Substitutions in a minibinder against the regulatory protein AsnC

The binder covers a surface of Roseovarius regulatory protein AsnC made of an exposed β-strand edge, a neighbouring helix and the loop between them. The strand offers backbone hydrogen bonds, while the helix presents aromatic, aliphatic and polar side chains. All structures and binding outcomes here are computational estimates, and none has been measured.

Target sequence: MHLDDTDRRILRQYQHDPTLGPADLAELAGVTPATCARRLDRMAQAGLLRGNHAVIDWAALGYSVEVSLRITLDKTVPNAFDAFTEAARAIPEVLEIQSFLGRVDTRLSVIARDMAHYQEIYRTAILTLPHITDIEALMHVARIKTDEVLPL

Starting minibinder, 80 residues: GYDVEVQPTQLAPGVWRLDLHIRDEQGNERDVIVLAEIRGNVAVVTFRDRKGRRIRHELVVNEPLTLQEVMNFAAMMAPH

The two are predicted to dock like this:
Amino acid sequence: MHLDDTDRRILRQYQHDPTLGPADLAELAGVTPATCARRLDRMAQAGLLRGNHAVIDWAALGYSVEVSLRITLDKTVPNAFDAFTEAARAIPEVLEIQSFLGRVDTRLSVIARDMAHYQEIYRTAILTLPHITDIEALMHVARIKTDEVLPL
Amino acid sequence: GYDVEVQPTQLAPGVWRLDLHIRDEQGNERDVIVLAEIRGNVAVVTFRDRKGRRIRHELVVNEPLTLQEVMNFAAMMAPH
Repeated sequence: MHLDDTDRRILRQYQHDPTLGPADLAELAGVTPATCARRLDRMAQAGLLRGNHAVIDWAALGYSVEVSLRITLDKTVPNAFDAFTEAARAIPEVLEIQSFLGRVDTRLSVIARDMAHYQEIYRTAILTLPHITDIEALMHVARIKTDEVLPL
Repeated sequence: GYDVEVQPTQLAPGVWRLDLHIRDEQGNERDVIVLAEIRGNVAVVTFRDRKGRRIRHELVVNEPLTLQEVMNFAAMMAPH
């Protein structure tokens, strides 16, 4: 799919506030509502617009602990990454799994209500994941920026 | 549960060796050496776990960490 300048103006406004009504979005993007609707529909049908999701404040729900786990896996096991990620996906408190090249193979983002809850997740769910050789945990103090704004 | 005794030795300003004497519910005993580096509201805790894996925790909290708080954390995490 090829995006033109009109498409980019629409997306620039849409990504900042996807709750904008159709007329407001069109006005901000400098297009007619009909054009705006056609362009958005085309982008959605092509799979460019993958949807929206709610952003929820974890602290307001009582999650006071956030941990970044950097994990090194046993390089001698050919399917270690696949086995690890399959098991890690099943852990409800694991919100994100990332893979890397280099010394650290993967990173898990974990939330917990408090340190006692984190210790329980660590003992029962993290340490039981297959093929771990090294764990480096960093507890997050604050988030500086977490939005997903494309440079359009 | 584990029954854990912790003996701290200061190696340098803000740097501690914690000797953990761990007894599990079956009566098995294990000694673990934990390195703790404490600077204001940050602590780094490093040890080998029961399976010999290298474990490092970096704690960043809202208030200055005390040695006792870091010792409690080590006793919580290191036995596993």

In the starting model, the binder's fifth strand pairs with the target strand through the backbones of binder Arg54, Arg56 and Glu58. Binder Phe73, Met76 and Met77, in the C-terminal helix, and His80, just beyond it, lean against the target helix. Each mutant is made from and compared with the incumbent, the best design so far, which at first is the starting design.

(1) H57Y replaces a histidine of the pairing strand that rests against target Tyr122 and Ala137. In brief, the prediction is far worse. No reliable bound arrangement emerges, so the contacts cannot show why the larger ring is unfavourable in this sequence. The substitution is dropped.

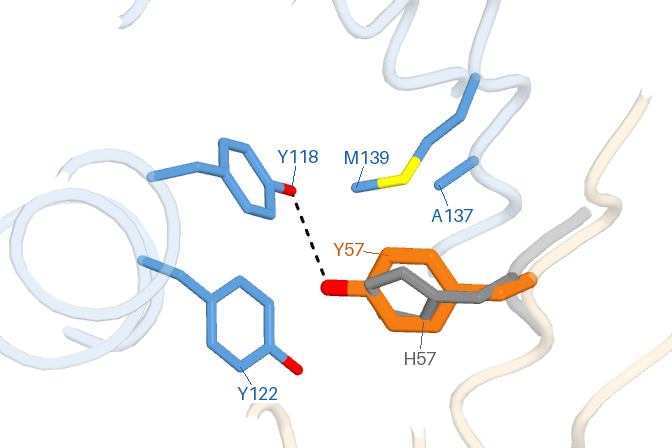
H57Y, with the old side chain in gray, the new one in orange, and target Tyr118, Tyr122, Ala137 and Met139 in blue. Dashes in these pictures mark polar contacts in a single prediction; only those that persist from model to model count as bonds in the text.

(2) R53T alters a strand arginine that hydrogen-bonds to the backbone of target Leu127 and lies against target Leu127, Ile132 and Thr133. When it comes to this substitution, predicted binding gets much worse, and the incumbent stays. The mutant cannot be placed with confidence. Threonine is probably too short to reach the target loop and replace either the hydrogen bond or the packing.

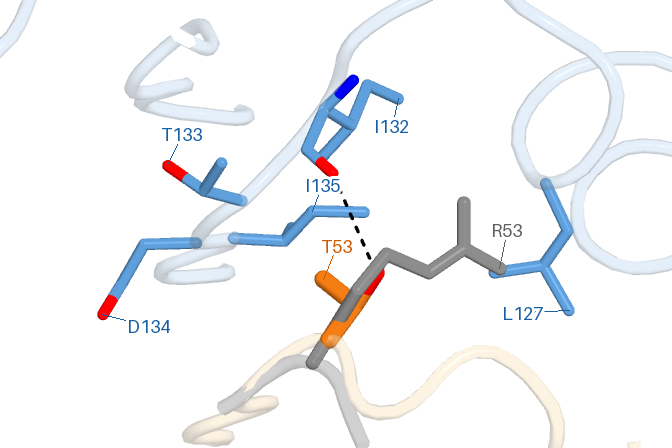
R53T beside target Leu127, Ile132 and Thr133.

(3) H80N changes the binder's terminal residue, which hydrogen-bonds to target Gln119 and contacts target Arg123. As for modelled binding, it is essentially unaffected, and His80 is retained. Asn80 keeps the Arg123 contact without the hydrogen bond, suggesting that this bond contributes little.

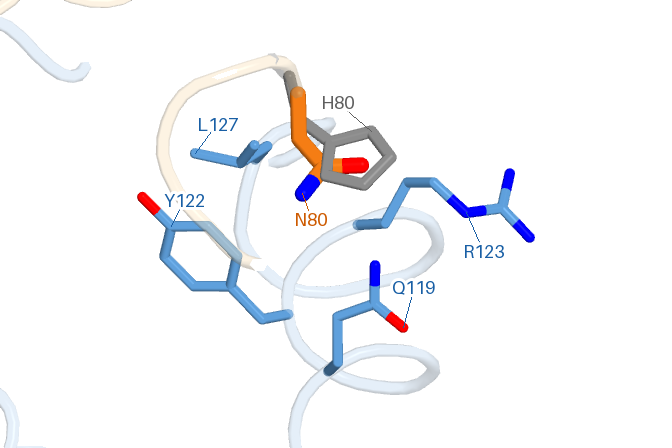
H80N near target Gln119, Tyr122, Arg123 and Leu127.

(4) I55R/L59Q/V60K/F73V replaces three strand residues and a helix residue that touch target Ile135, Met139, Val141 and Met115, respectively. Compared with the incumbent, the mutant is predicted to have greatly reduced affinity, and it is discarded. Its position on the target is uncertain. Losing several hydrophobic contacts together is a plausible cause, though no single substitution can be blamed.

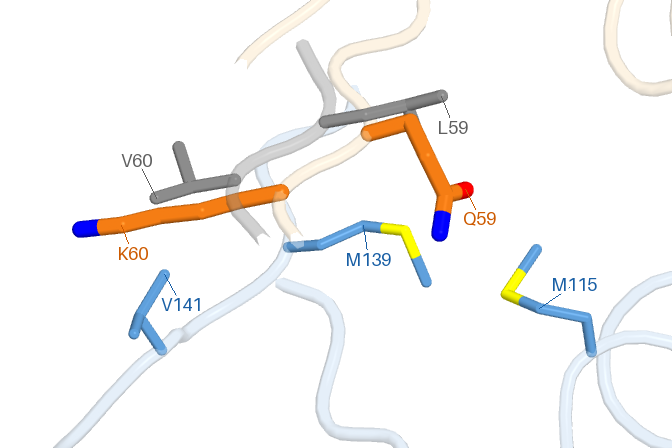
V60K and L59Q, overlaid on the incumbent's pose, with target Met115, Met139 and Val141.

(5) R53M/H57A/M76S/M77S alters the arginine bonded to target Leu127, the histidine against target Tyr122 and Ala137, and two helix methionines that together cover target Tyr118, Gln119 and Tyr122. On this prediction, the set would make binding much weaker, so it is not kept. No dependable complex is obtained. Methionine cannot donate the arginine's hydrogen bond, and the three smaller side chains presumably leave gaps against the target helix.

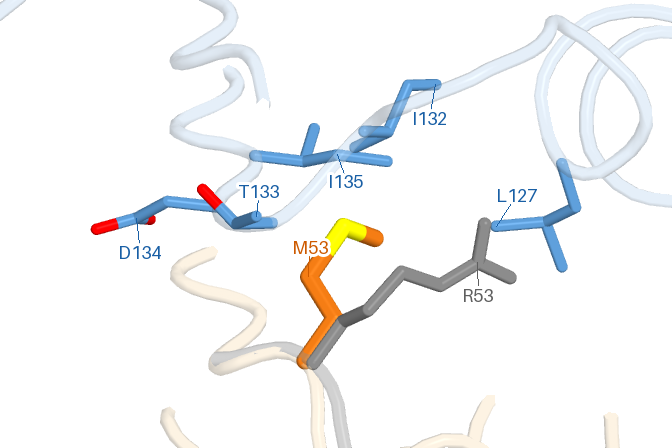
R53M, overlaid on the incumbent's pose, with target Leu127, Ile132 and Thr133.

(6) Here D49L/R56W/E58R/L59G is examined. Binder Asp49, on the fourth strand, grazes target Leu127, while binder Arg56, Glu58 and Leu59 lie against target Glu136, Leu138 and Met139. Computed binding is sharply diminished, with no credible placement, and the incumbent stands. Glycine may loosen the paired strand as well as remove a hydrophobic contact, but its effect is not isolated.

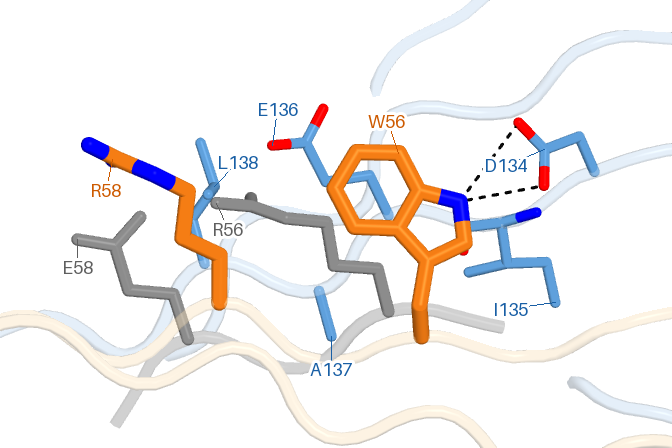
R56W and E58R along target Asp134 to Leu138.

(7) R53K/R54K/H57F/M76H shortens the arginine that reaches target Leu127 and the one that pairs with target Thr133 and Ile135. It also replaces the histidine beside target Tyr122 and the methionine on target Gln119. In sum, predicted binding is far worse, and the set is rejected. The binding mode is unresolved and the cause unclear, but keeping the two positive charges and an aromatic ring is evidently not enough.

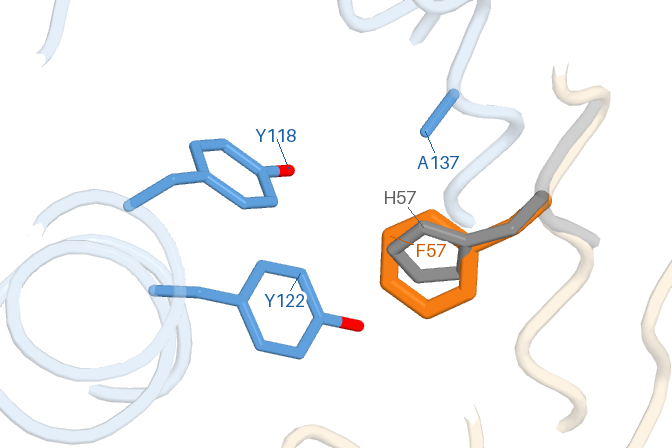
H57F with target Tyr118, Tyr122 and Ala137.

(8) E58T changes a strand residue whose backbone bonds to target Ala137 and Met139 and which also contacts target Leu138. With this substitution, predicted binding stays about where it was, and Glu58 remains. Thr58 makes the same contacts. The position probably works mainly through its backbone, and threonine is well suited to a strand.

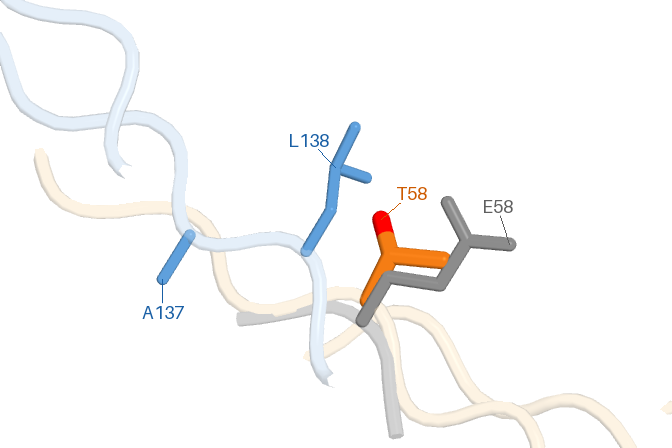
E58T opposite target Ala137 and Leu138.

(9) L59Q puts an amide in place of the strand leucine that rests on target Met139. In this case modelled binding suffers, and leucine is kept. Gln59 only brushes Met139. Binder Met77 also loses its contact with target Tyr118, and binder His80 its hydrogen bond to target Gln119. A nonpolar side chain likely suits the methionine better and may help seat the binder helix.

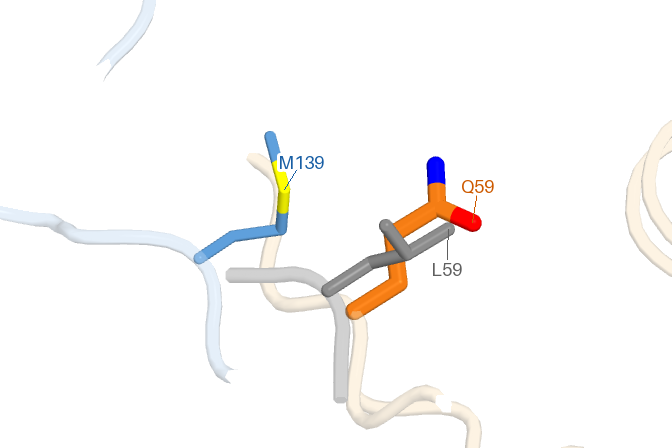
L59Q next to target Met139.

(10) V60L enlarges the strand valine that contacts target Val141. Relative to the incumbent, it is predicted to roughly preserve affinity, and it is not adopted. Leu60 meets the same target valine, so the extra carbon appears to add nothing useful.

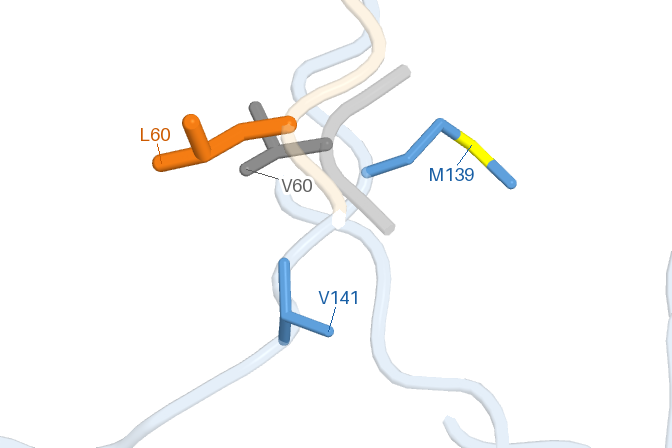
V60L with target Met139 and Val141.

(11) V60A trims that same side chain, on target Val141, to a methyl group. By this estimate, binding would be little different, and valine stays. Ala60 makes only marginal contact with target Met139 and Val141. Together with the leucine result, this suggests that side-chain packing here matters less than at binder position 59.

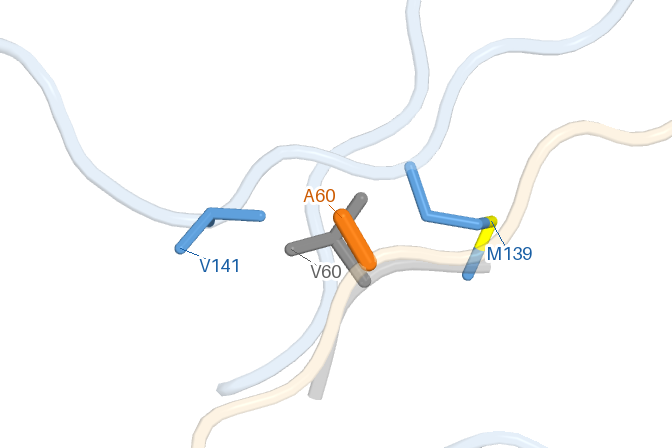
V60A with target Met139 and Val141.

(12) The mutant examined here is Q26R/Q68E/N72E/H80Q. Binder Gln26, in a loop, and Gln68 and Asn72, in the helix, have no persistent target contact, whereas His80 meets target Gln119 and Arg123. Predicted binding is largely unaffected, leaving the incumbent in place. The first three positions remain off the interface, and Gln80 lies against target Tyr122 and Arg123. The terminal hydrogen bond again seems dispensable.

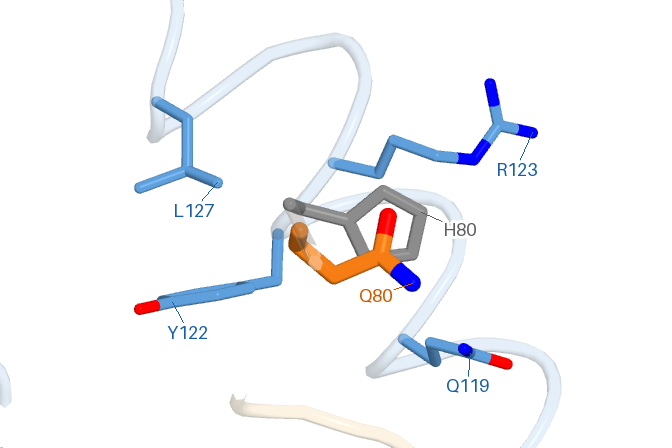
H80Q among target Gln119, Tyr122, Arg123 and Leu127.

(13) A75T introduces a branched, hydroxyl-bearing side chain at a helix position with no lasting target contact. In a word, the prediction is better, and this mutant becomes the incumbent. Thr75 makes no steady contact either, but other residues shift. Binder His57 leaves target Tyr122 to pack against and hydrogen-bond with target Tyr118, and binder Val60 gains contact with target Met139. Binder Glu58 loses its backbone bond to Met139, and binder Met77 its contact with Tyr118. The benefit appears indirect, perhaps through how the helix sits on the binder's own sheet.

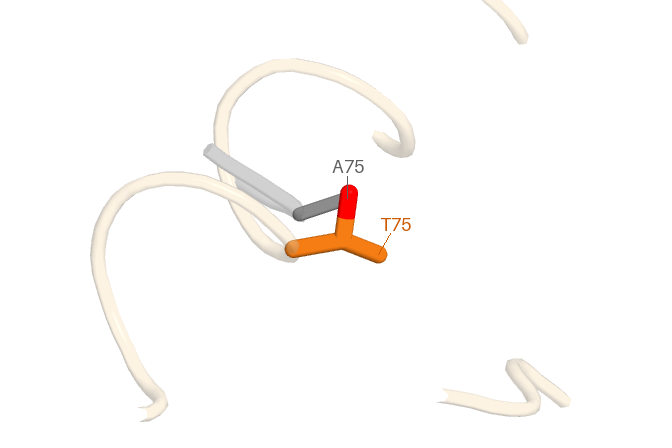
A75T, with no target residue near enough to be drawn.

(14) T46E/H57F/T75A/M77I changes two threonines outside the interface, on the fourth strand and the helix. It also replaces the histidine now bonded to target Tyr118 and the methionine against target Gln119 and Tyr122. When these are combined, predicted binding gets far worse, and the A75T design stays. No trustworthy pose results. Reverting Thr75 and removing the histidine's hydrogen bond could both contribute.

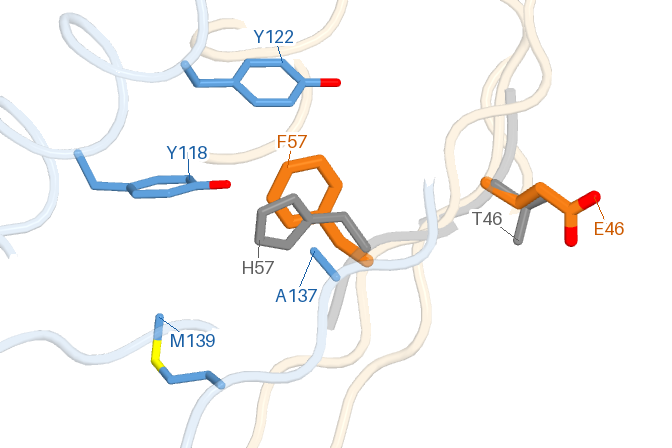
H57F and T46E, with target Tyr118, Tyr122, Ala137 and Met139.

(15) H57Y is now made alongside Thr75, where the histidine hydrogen-bonds to target Tyr118 and contacts both it and target Ala137. As for computed binding, it improves, and the substitution is carried forward. Tyr57 keeps those interactions and also reaches target Tyr122 and Met139. Binder Glu58 and Val60 gain backbone bonds to Met139, and the salt bridge with target Glu136 passes from binder Arg56 to Arg54. Binder Arg53 stops packing against target Leu127, and Arg54 loses its backbone bond to target Thr133. The larger ring plausibly fills the space between the target's helix and strand. Since the same substitution fares far worse in mutant 1, its predicted benefit depends on Thr75.

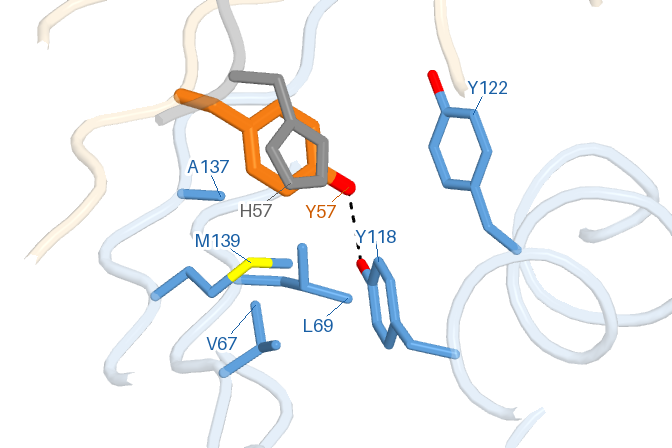
H57Y amid target Val67, Leu69, Tyr118, Tyr122, Ala137 and Met139.

(16) D49L/Y57F/E69R/H80E replaces the aspartate skimming target Leu127, the tyrosine bonded to target Tyr118, a helix glutamate salt-bridged to target Arg143, and the histidine on target Gln119 and Arg123. Against the incumbent, affinity is predicted to fall steeply, and the mutant is set aside. Its complex is too uncertain to read. Possible causes include the missing hydroxyl and repulsion between binder Arg69 and target Arg143.

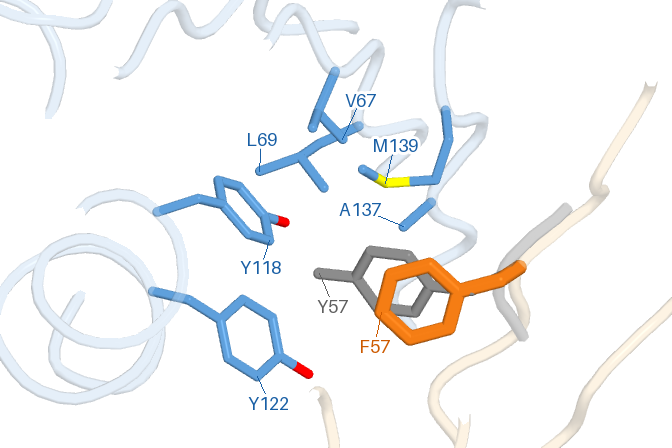
Y57F with target Tyr118, Tyr122, Ala137 and Met139.

(17) R53K/R56K/V60A/M76W alters the arginine bonded to target Leu127 and two strand residues paired with target Ile135 and Ala137, and Met139 and Val141, respectively. It also replaces the methionine lying on target Met115 and Gln119. On this prediction, binding would be much weaker, and the incumbent holds. No convincing placement is found. Alanine at position 60 is tolerated in the starting design, so the shortened Arg53 or the bulky tryptophan seems a likelier cause, though neither is tested alone.

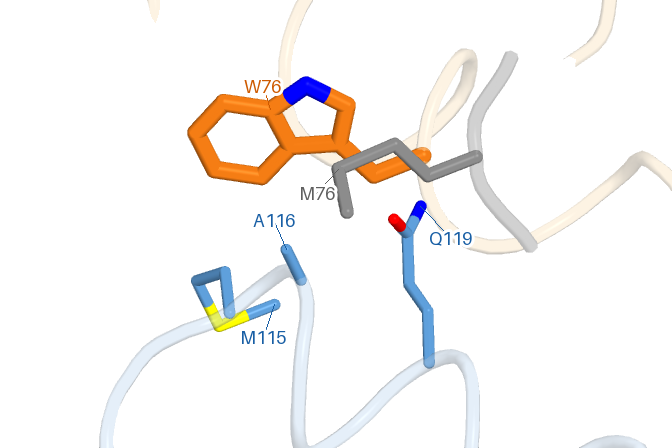
M76W beside target Met115, Ala116 and Gln119.

(18) Here R56V/Y57E/E58N/F73Y is considered. Binder Arg56 and Glu58 pair with the target strand, Tyr57 sits among target Tyr118, Tyr122, Ala137 and Met139, and binder Phe73 contacts target Met115 and Met139. Modelled binding is severely diminished, without a well-defined complex, and none of the set is kept. Placing a carboxylate in the largely nonpolar site of Tyr57 is probably costly, and a hydroxyl near the methionines may add to that cost.

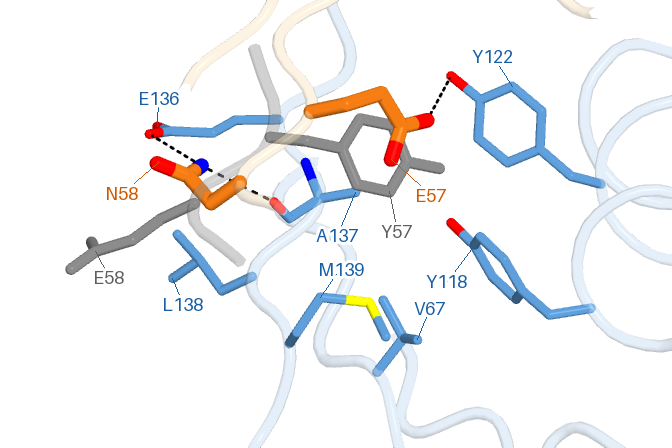
Y57E and E58N with target Tyr118, Tyr122 and Glu136 to Met139.

(19) N62E/M77L/P79V/H80N changes a loop asparagine in glancing contact with target Val141, Ala142 and Arg143, and the helix methionine on target Tyr118, Gln119 and Tyr122. It also replaces a helix proline with no stable target contact and the histidine on target Gln119 and Arg123. Put briefly, the prediction is better, and the mutant becomes the incumbent. Binder Glu62 lies against target Ala142 and Arg143, forming a salt bridge with the arginine and a hydrogen bond to its backbone, while binder Glu69 gives up its own bridge there. Leu77 contacts target Tyr122, Val79 grazes target Gln119, and Asn80 meets target Arg123 and Leu127. Binder Arg54 regains its backbone bond to target Thr133. The new anchor at Arg143 may explain the gain, but the four substitutions cannot be credited separately.

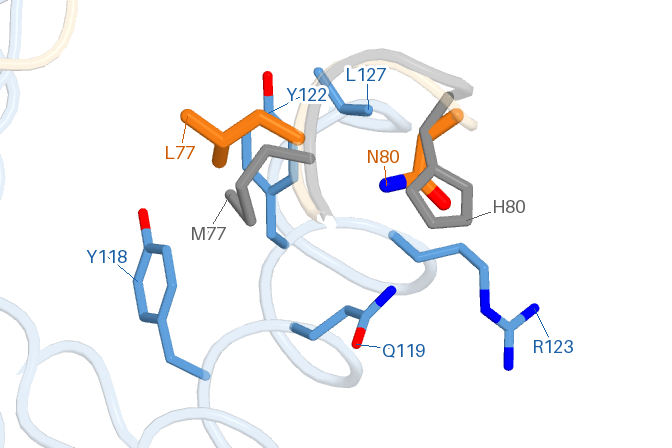
H80N and M77L with target Tyr118, Gln119, Tyr122, Arg123 and Leu127.

The best design overall is mutant 19, which carries H57Y/N62E/A75T/M77L/P79V/H80N. It is predicted to bind far better than the starting design, and its interface is modelled with confidence.

Final sequence: GYDVEVQPTQLAPGVWRLDLHIRDEQGNERDVIVLAEIRGNVAVVTFRDRKGRRIRYELVVEEPLTLQEVMNFATMLAVN

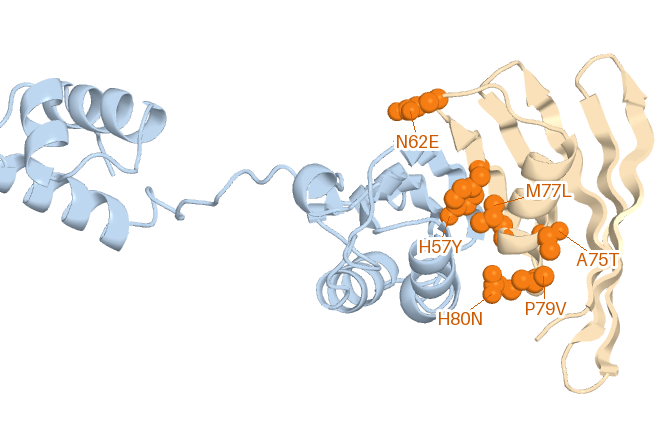
The whole final complex, with the target in pale blue, the binder in pale orange and side chains that differ from the start as orange spheres.

The predictions favour a binder that pairs a strand with target Thr133 to Val141, using the backbones of binder positions 54, 56, 58 and 60. Side chains there have some freedom, with threonine tolerated at 58 and leucine or alanine at 60. The intervening positions appear more demanding. Arginine is preferred at 53 to reach the backbone of target Leu127, and leucine at 59 to cover target Met139. Binder Ile55 adds hydrophobic contact, though it is never varied alone. At 57, tyrosine is favoured for packing and hydrogen bonding to target Tyr118, but with threonine rather than alanine at binder position 75.

Around this strand, the best model places nonpolar side chains at binder positions 73, 76 and 77 against the target helix, and binder Glu62 and Glu63 beside target Arg143. Binder position 80 accepts histidine, asparagine or glutamine. The predictions argue against shortening Arg53 to threonine, putting a polar amide at 59, or introducing Tyr57 alone. They also disfavour changing several central contacts together, since every multiple substitution that includes the pairing strand is predicted to bind far worse.